The target is a polymerase nucleotidyl transferase domain-containing protein from Methanomicrobiales: MHTGGTTPSPDLIAALLAFAADVRSRFRIERIILFGSAATGTLHEGSDIDLIVIGDFSERFHKRIAALLDLTDLPIEPLCYTPAEFERLVEEKNPFIIEALLEGVDL

The starting binder is a nanobody, numbered sequentially along its chain: EVQLVESGGGLVQPGRSLTLSCAASGFEFSESINGWYRQAPGKQRELVAAIYDGGTVYADSVKGRFTISRDNAKNSIYLQMNSLRPEDTALYYCAAFLFDDKFKIYWGQGTQVTVSS

The site spans a largely nonpolar target helix bearing Ile13, Ala14 and Leu17, together with the stretches around Ala39 and Val105. All structures and binding effects are computed, not measured. Each mutant carries replacements in the incumbent, the best binder so far, and only improvements are kept.

## Mutant 1

Isoleucine 33 to alanine in CDR1 accompanies tyrosine 52 to glycine in CDR2. Ile33 touches target Ile13 and Ala14; Tyr52 covers target Pro10, Asp11 and Ala14, hydrogen-bonding to Asp11. The predicted interaction is far weaker than the incumbent's. No reliable pose emerges, probably because both truncations remove helix packing.

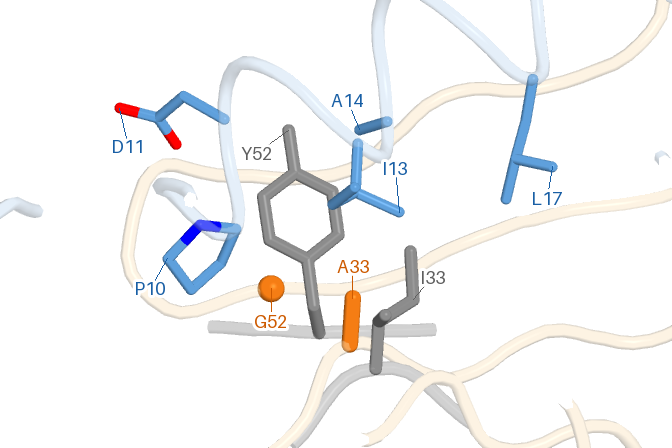
Isoleucine 33 to alanine and tyrosine 52 to glycine (old gray, new orange) beside target Asp11 and Ile13 (blue). Throughout, dashed lines are the polar contacts of just the one model drawn; the text follows the consensus of the predictions, so the two can differ.

## Mutant 2

Isoleucine 33 to tyrosine joins valine 57 to tryptophan, whose CDR2 position touches target Ala14 and Ala18. The pair is predicted to make binding far less potent. Placement is uncertain; the rings may crowd the helix.

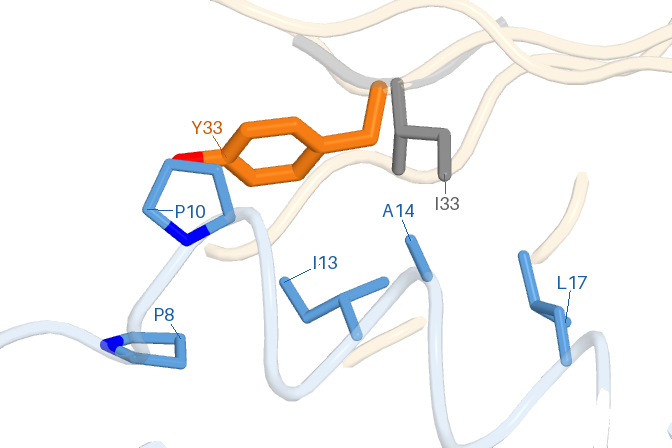
Isoleucine 33 to tyrosine near target Ile13 and Ala14.

## Mutant 3

Lysine 102 to arginine replaces a CDR3 residue that hydrogen-bonds to the backbone of target Leu102. The mutant is expected to bind worse. Charge is conserved, and without a dependable pose the cause is unclear.

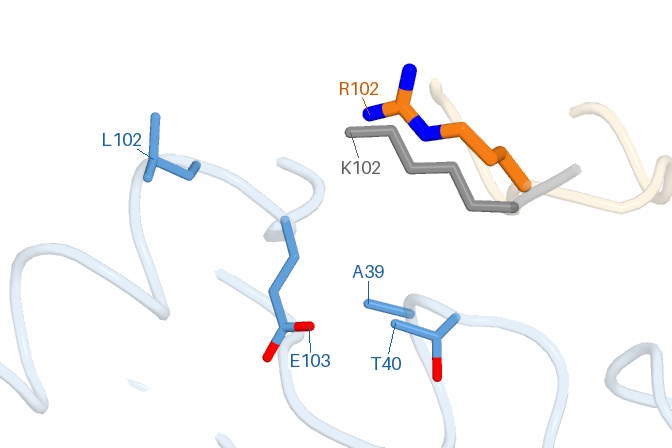
Lysine 102 to arginine near target Leu102 and Glu103.

## Mutant 4

Tyrosine 52 to phenylalanine removes a hydroxyl near target Asp11. Phenylalanine 103 to tryptophan enlarges a CDR3 residue lodged among target Ile13, Leu34, Ala39 and Val105. Modelling suggests much looser binding. The pose is unresolved, and the indole may be too bulky.

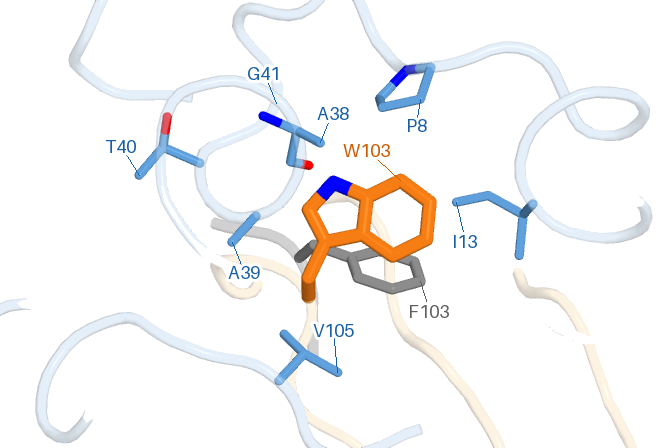
Phenylalanine 103 to tryptophan near target Ala39 and Val105.

## Mutant 5

Phenylalanine 103 to leucine alters the same residue, which also shares a backbone hydrogen bond with target Ala39. Predicted recognition improves, making this the incumbent. Leu103 keeps that bond and touches target Ala39 and Val105; a smaller, flexible hydrophobe perhaps fits more easily.

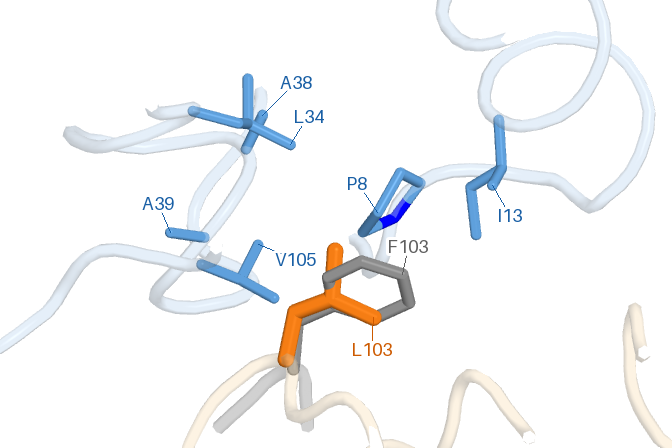
Phenylalanine 103 to leucine near target Leu34, Ala39 and Val105.

## Mutant 6

Isoleucine 33 to alanine is paired with lysine 102 to arginine. Ile33 now touches target Ile13, Ala14 and Leu17, while Lys102 bonds to target Leu102. The computed interaction is far weaker. No credible pose results, possibly reflecting lost helix contact compounded by arginine.

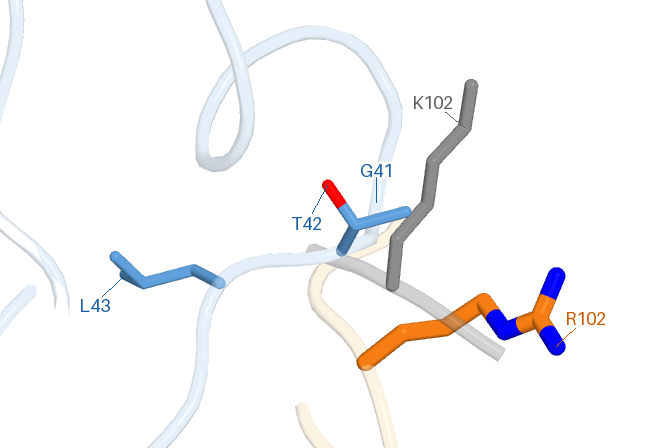
Lysine 102 to arginine near target Gly41 and Leu43, with the old binder superposed on the new pose.

## Mutant 7

Glycine 54 to proline in CDR2 accompanies phenylalanine 97 to methionine in CDR3. Gly54 grazes target Asp11; Phe97 rests on target Ile13 and Leu17. Predicted potency falls sharply. Contacts are uncertain, but proline may strain the loop, and methionine lacks a flat packing face.

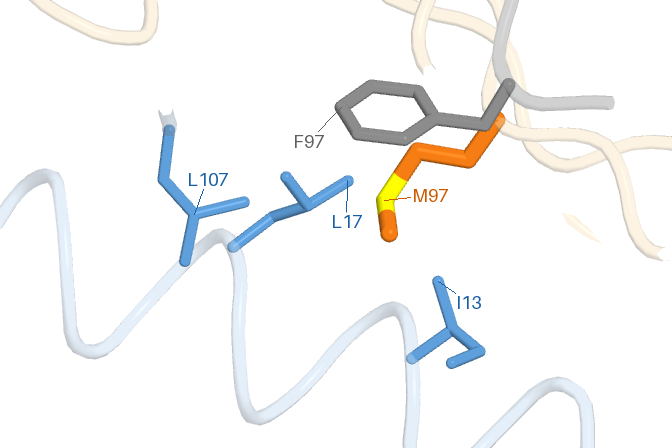
Phenylalanine 97 to methionine near target Ile13 and Leu17.

## Mutant 8

Isoleucine 33 to valine shortens the side chain against the target helix, while lysine 102 to arginine changes the partner of target Leu102. The mutant is expected to bind better, and both replacements are kept. Val33 touches target Pro10 and Ile13, and Arg102 preserves the hydrogen bond. Arginine alone was unfavorable, which points to valine, although that test preceded binder Leu103.

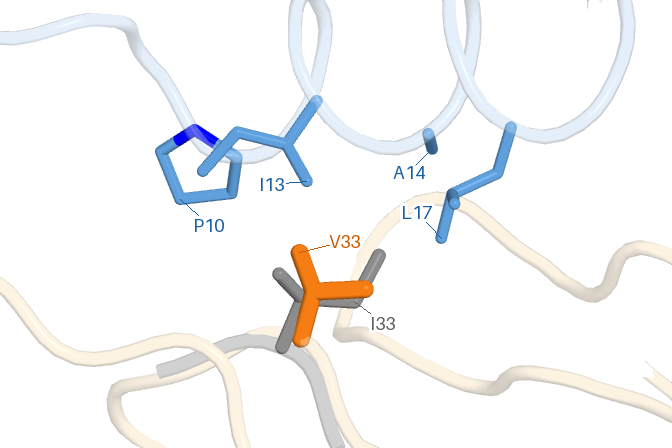
Isoleucine 33 to valine near target Pro10 and Ile13.

## Mutant 9

Tyrosine 52 to glycine joins phenylalanine 97 to histidine. Tyr52 still covers target Pro10, Asp11 and Ala14; Phe97 meets target Ile13, Leu17 and Leu107. Modelled binding loosens greatly. No pose is convincing, perhaps because one ring disappears and the other turns polar.

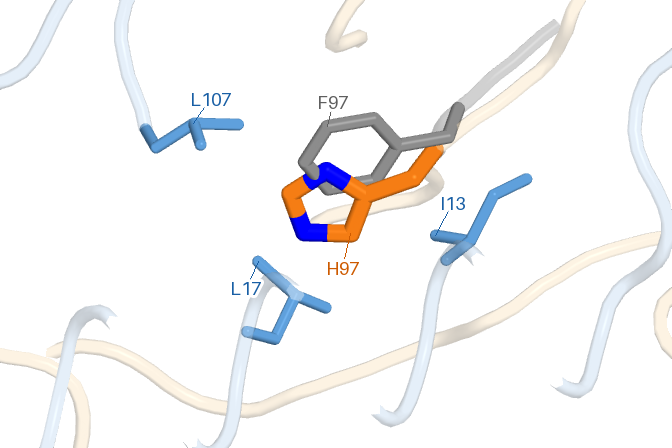
Phenylalanine 97 to histidine near target Leu17 and Leu107.

## Mutant 10

Tyrosine 52 to glycine returns with phenylalanine 97 to tryptophan, affecting the same contacts. Predicted recognition is far poorer. The geometry is doubtful; enlarging one ring apparently cannot offset deleting the other.

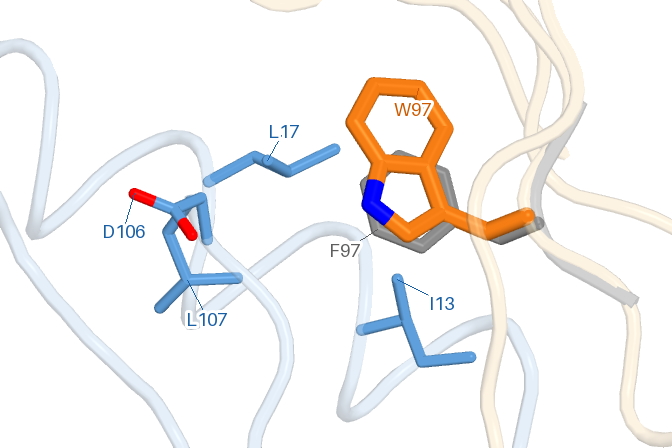
Phenylalanine 97 to tryptophan near target Leu17 and Leu107.

## Mutant 11

At those same contacts, tyrosine 52 to glycine now accompanies phenylalanine 97 to tyrosine. The computed interaction is far weaker. Tyr97 retains the packing and hydrogen-bonds to the backbone of target Asp106, but Gly52 makes no lasting contact and binder Val57 loses target Ala14. These losses likely outweigh the new bond.

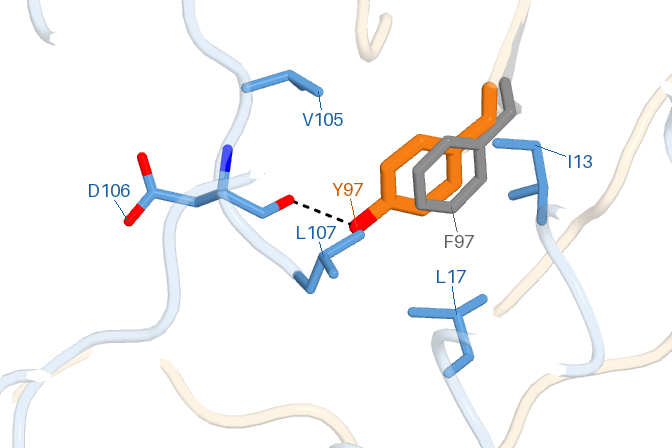
Phenylalanine 97 to tyrosine near target Leu17 and Asp106.

## Mutant 12

Phenylalanine 97 to glycine removes the ring beside target Leu17, and isoleucine 105 to arginine changes a CDR3 contact with target Val105. Predicted potency drops steeply. The binder finds no trustworthy position, plausibly because two hydrophobic contacts are sacrificed.

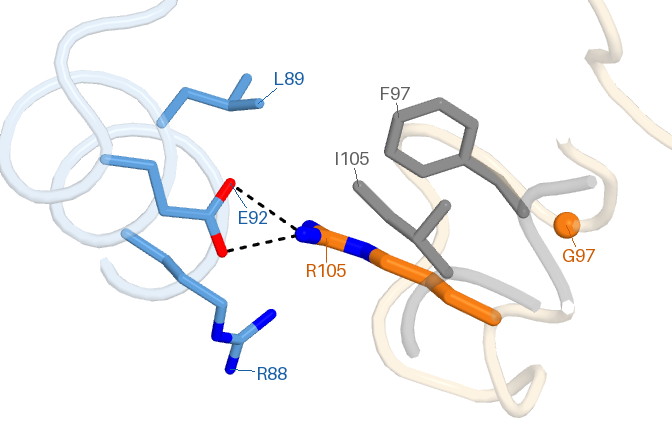
Phenylalanine 97 to glycine and isoleucine 105 to arginine near target Arg88 and Glu92, with the old binder superposed on the new pose.

## Mutant 13

Alanine 50 to serine and valine 57 to isoleucine both alter CDR2. Ala50 brushes target Leu17; Val57 touches target Ala14, Leu17 and Ala18. The mutant is expected to bind worse. The contacts are unchanged and do not explain why.

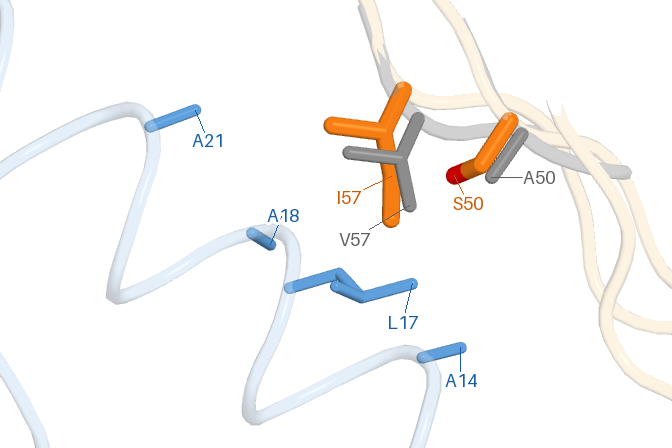
Alanine 50 to serine and valine 57 to isoleucine near target Leu17 and Ala18.

## Mutant 14

Isoleucine 105 to glutamate alone changes the residue against target Val105. Modelling suggests much looser binding. The pose is unreliable, but desolvating a carboxylate beside valine is probably costly.

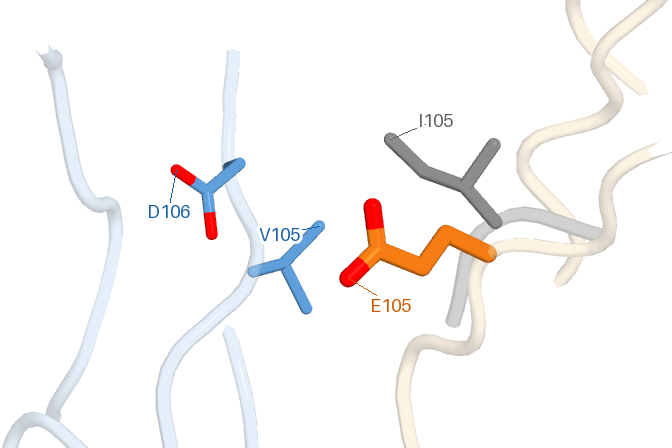
Isoleucine 105 to glutamate near target Val105 and Asp106.

## Mutant 15

Glycine 55 to serine joins valine 57 to threonine in CDR2. Gly55 has no persistent contact, whereas Val57 meets target Ala14, Leu17 and Ala18. Predicted recognition improves, giving a new incumbent.

Ser55 stays free of steady contact, and Thr57 retains only target Ala18. Binder Val33 gains target Ala14, and binder Leu103 gains target Ile13. The binder loses Tyr52's hydrogen bond, Gln44's packing against target Glu30 and Phe97's against target Leu107. A subtle reseating may be responsible, though neither replacement is isolated.

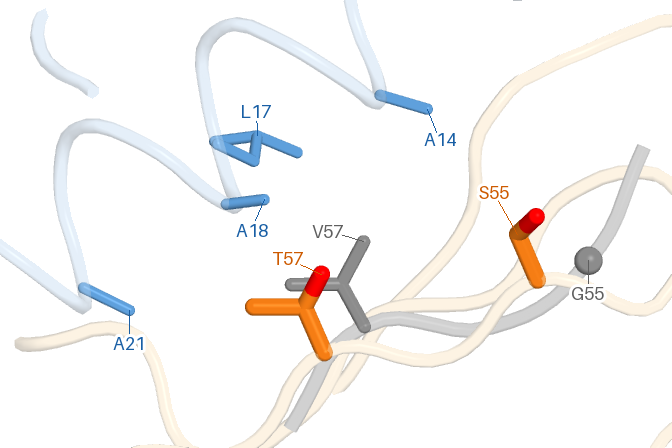
Glycine 55 to serine and valine 57 to threonine near target Ala14 and Ala18.

## Mutant 16

Phenylalanine 97 to tryptophan accompanies phenylalanine 99 to tryptophan in CDR3. Phe97 touches target Ile13 and Leu17; Phe99 touches target Thr7, Pro8, Thr40 and Gly41. The computed interaction is far weaker. Only the Pro8 contact disappears, which hardly explains so large a decline.

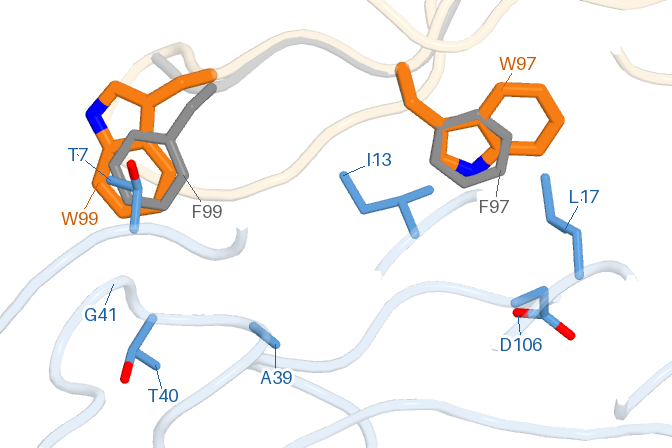
Phenylalanines 97 and 99 to tryptophan near target Leu17 and Thr40.

## Mutant 17

Phenylalanine 97 to tryptophan and isoleucine 105 to glutamate alter contacts with target Ile13, Leu17 and Val105. Predicted potency is far lower. No dependable pose forms; judging from mutant 14, glutamate could suffice to explain this.

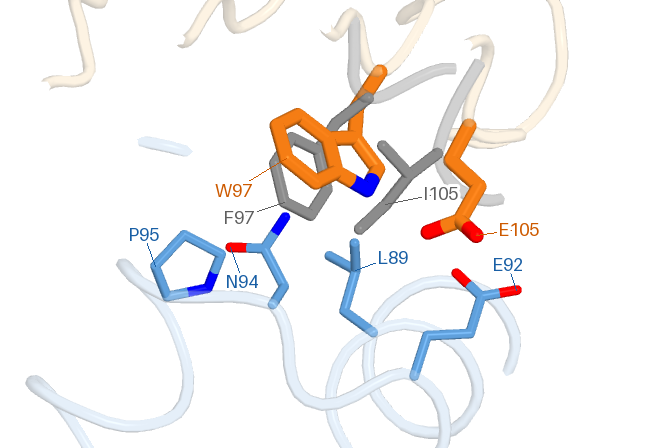
Phenylalanine 97 to tryptophan and isoleucine 105 to glutamate near target Leu89 and Glu92, with the old binder superposed on the new pose.

## Mutant 18

Valine 33 to leucine joins phenylalanine 99 to tyrosine. Val33 touches target Pro10, Ile13 and Ala14, while Phe99 bridges the target segments around Thr7 and Thr40. The mutant is expected to bind far worse. Its placement is unsettled; either leucine's shape or the added hydroxyl may disturb the fit.

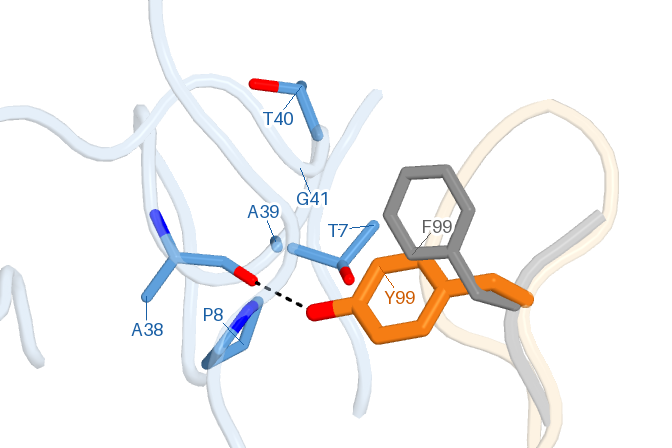
Phenylalanine 99 to tyrosine near target Thr7 and Thr40.

## What the predictions favor

Mutant 15 is the best design, carrying Val33, Ser55, Thr57, Arg102 and Leu103. It is predicted to bind far better than the start, with moderate confidence in its interface: EVQLVESGGGLVQPGRSLTLSCAASGFEFSESVNGWYRQAPGKQRELVAAIYDGSTTYADSVKGRFTISRDNAKNSIYLQMNSLRPEDTALYYCAAFLFDDRLKIYWGQGTQVTVSS

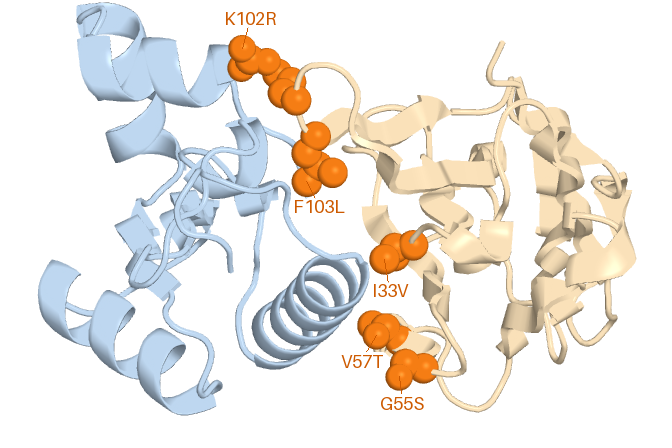
The final complex, with the target pale blue, the binder pale orange and replaced side chains as orange spheres.

The predictions favor a closely fitted, mostly nonpolar interface. Against the target helix, the binder does best with compact Val33 and Thr57 alongside aromatic Tyr52 and Phe97, supported by framework Leu47. Binder Phe99 covers target Thr7 and Thr40, leucine suits position 103 better than phenylalanine while keeping the backbone bond to target Ala39, and binder Ile105 supplies a hydrophobic partner for target Val105.

They disfavor charge at binder position 105, glycine at 52, tryptophan at 57, 97, 99 or 103, and alanine, leucine or tyrosine at 33. Most of these warnings rest on paired replacements, so individual blame is uncertain, but neither extra bulk nor an extra hydrogen bond appears to substitute for fit.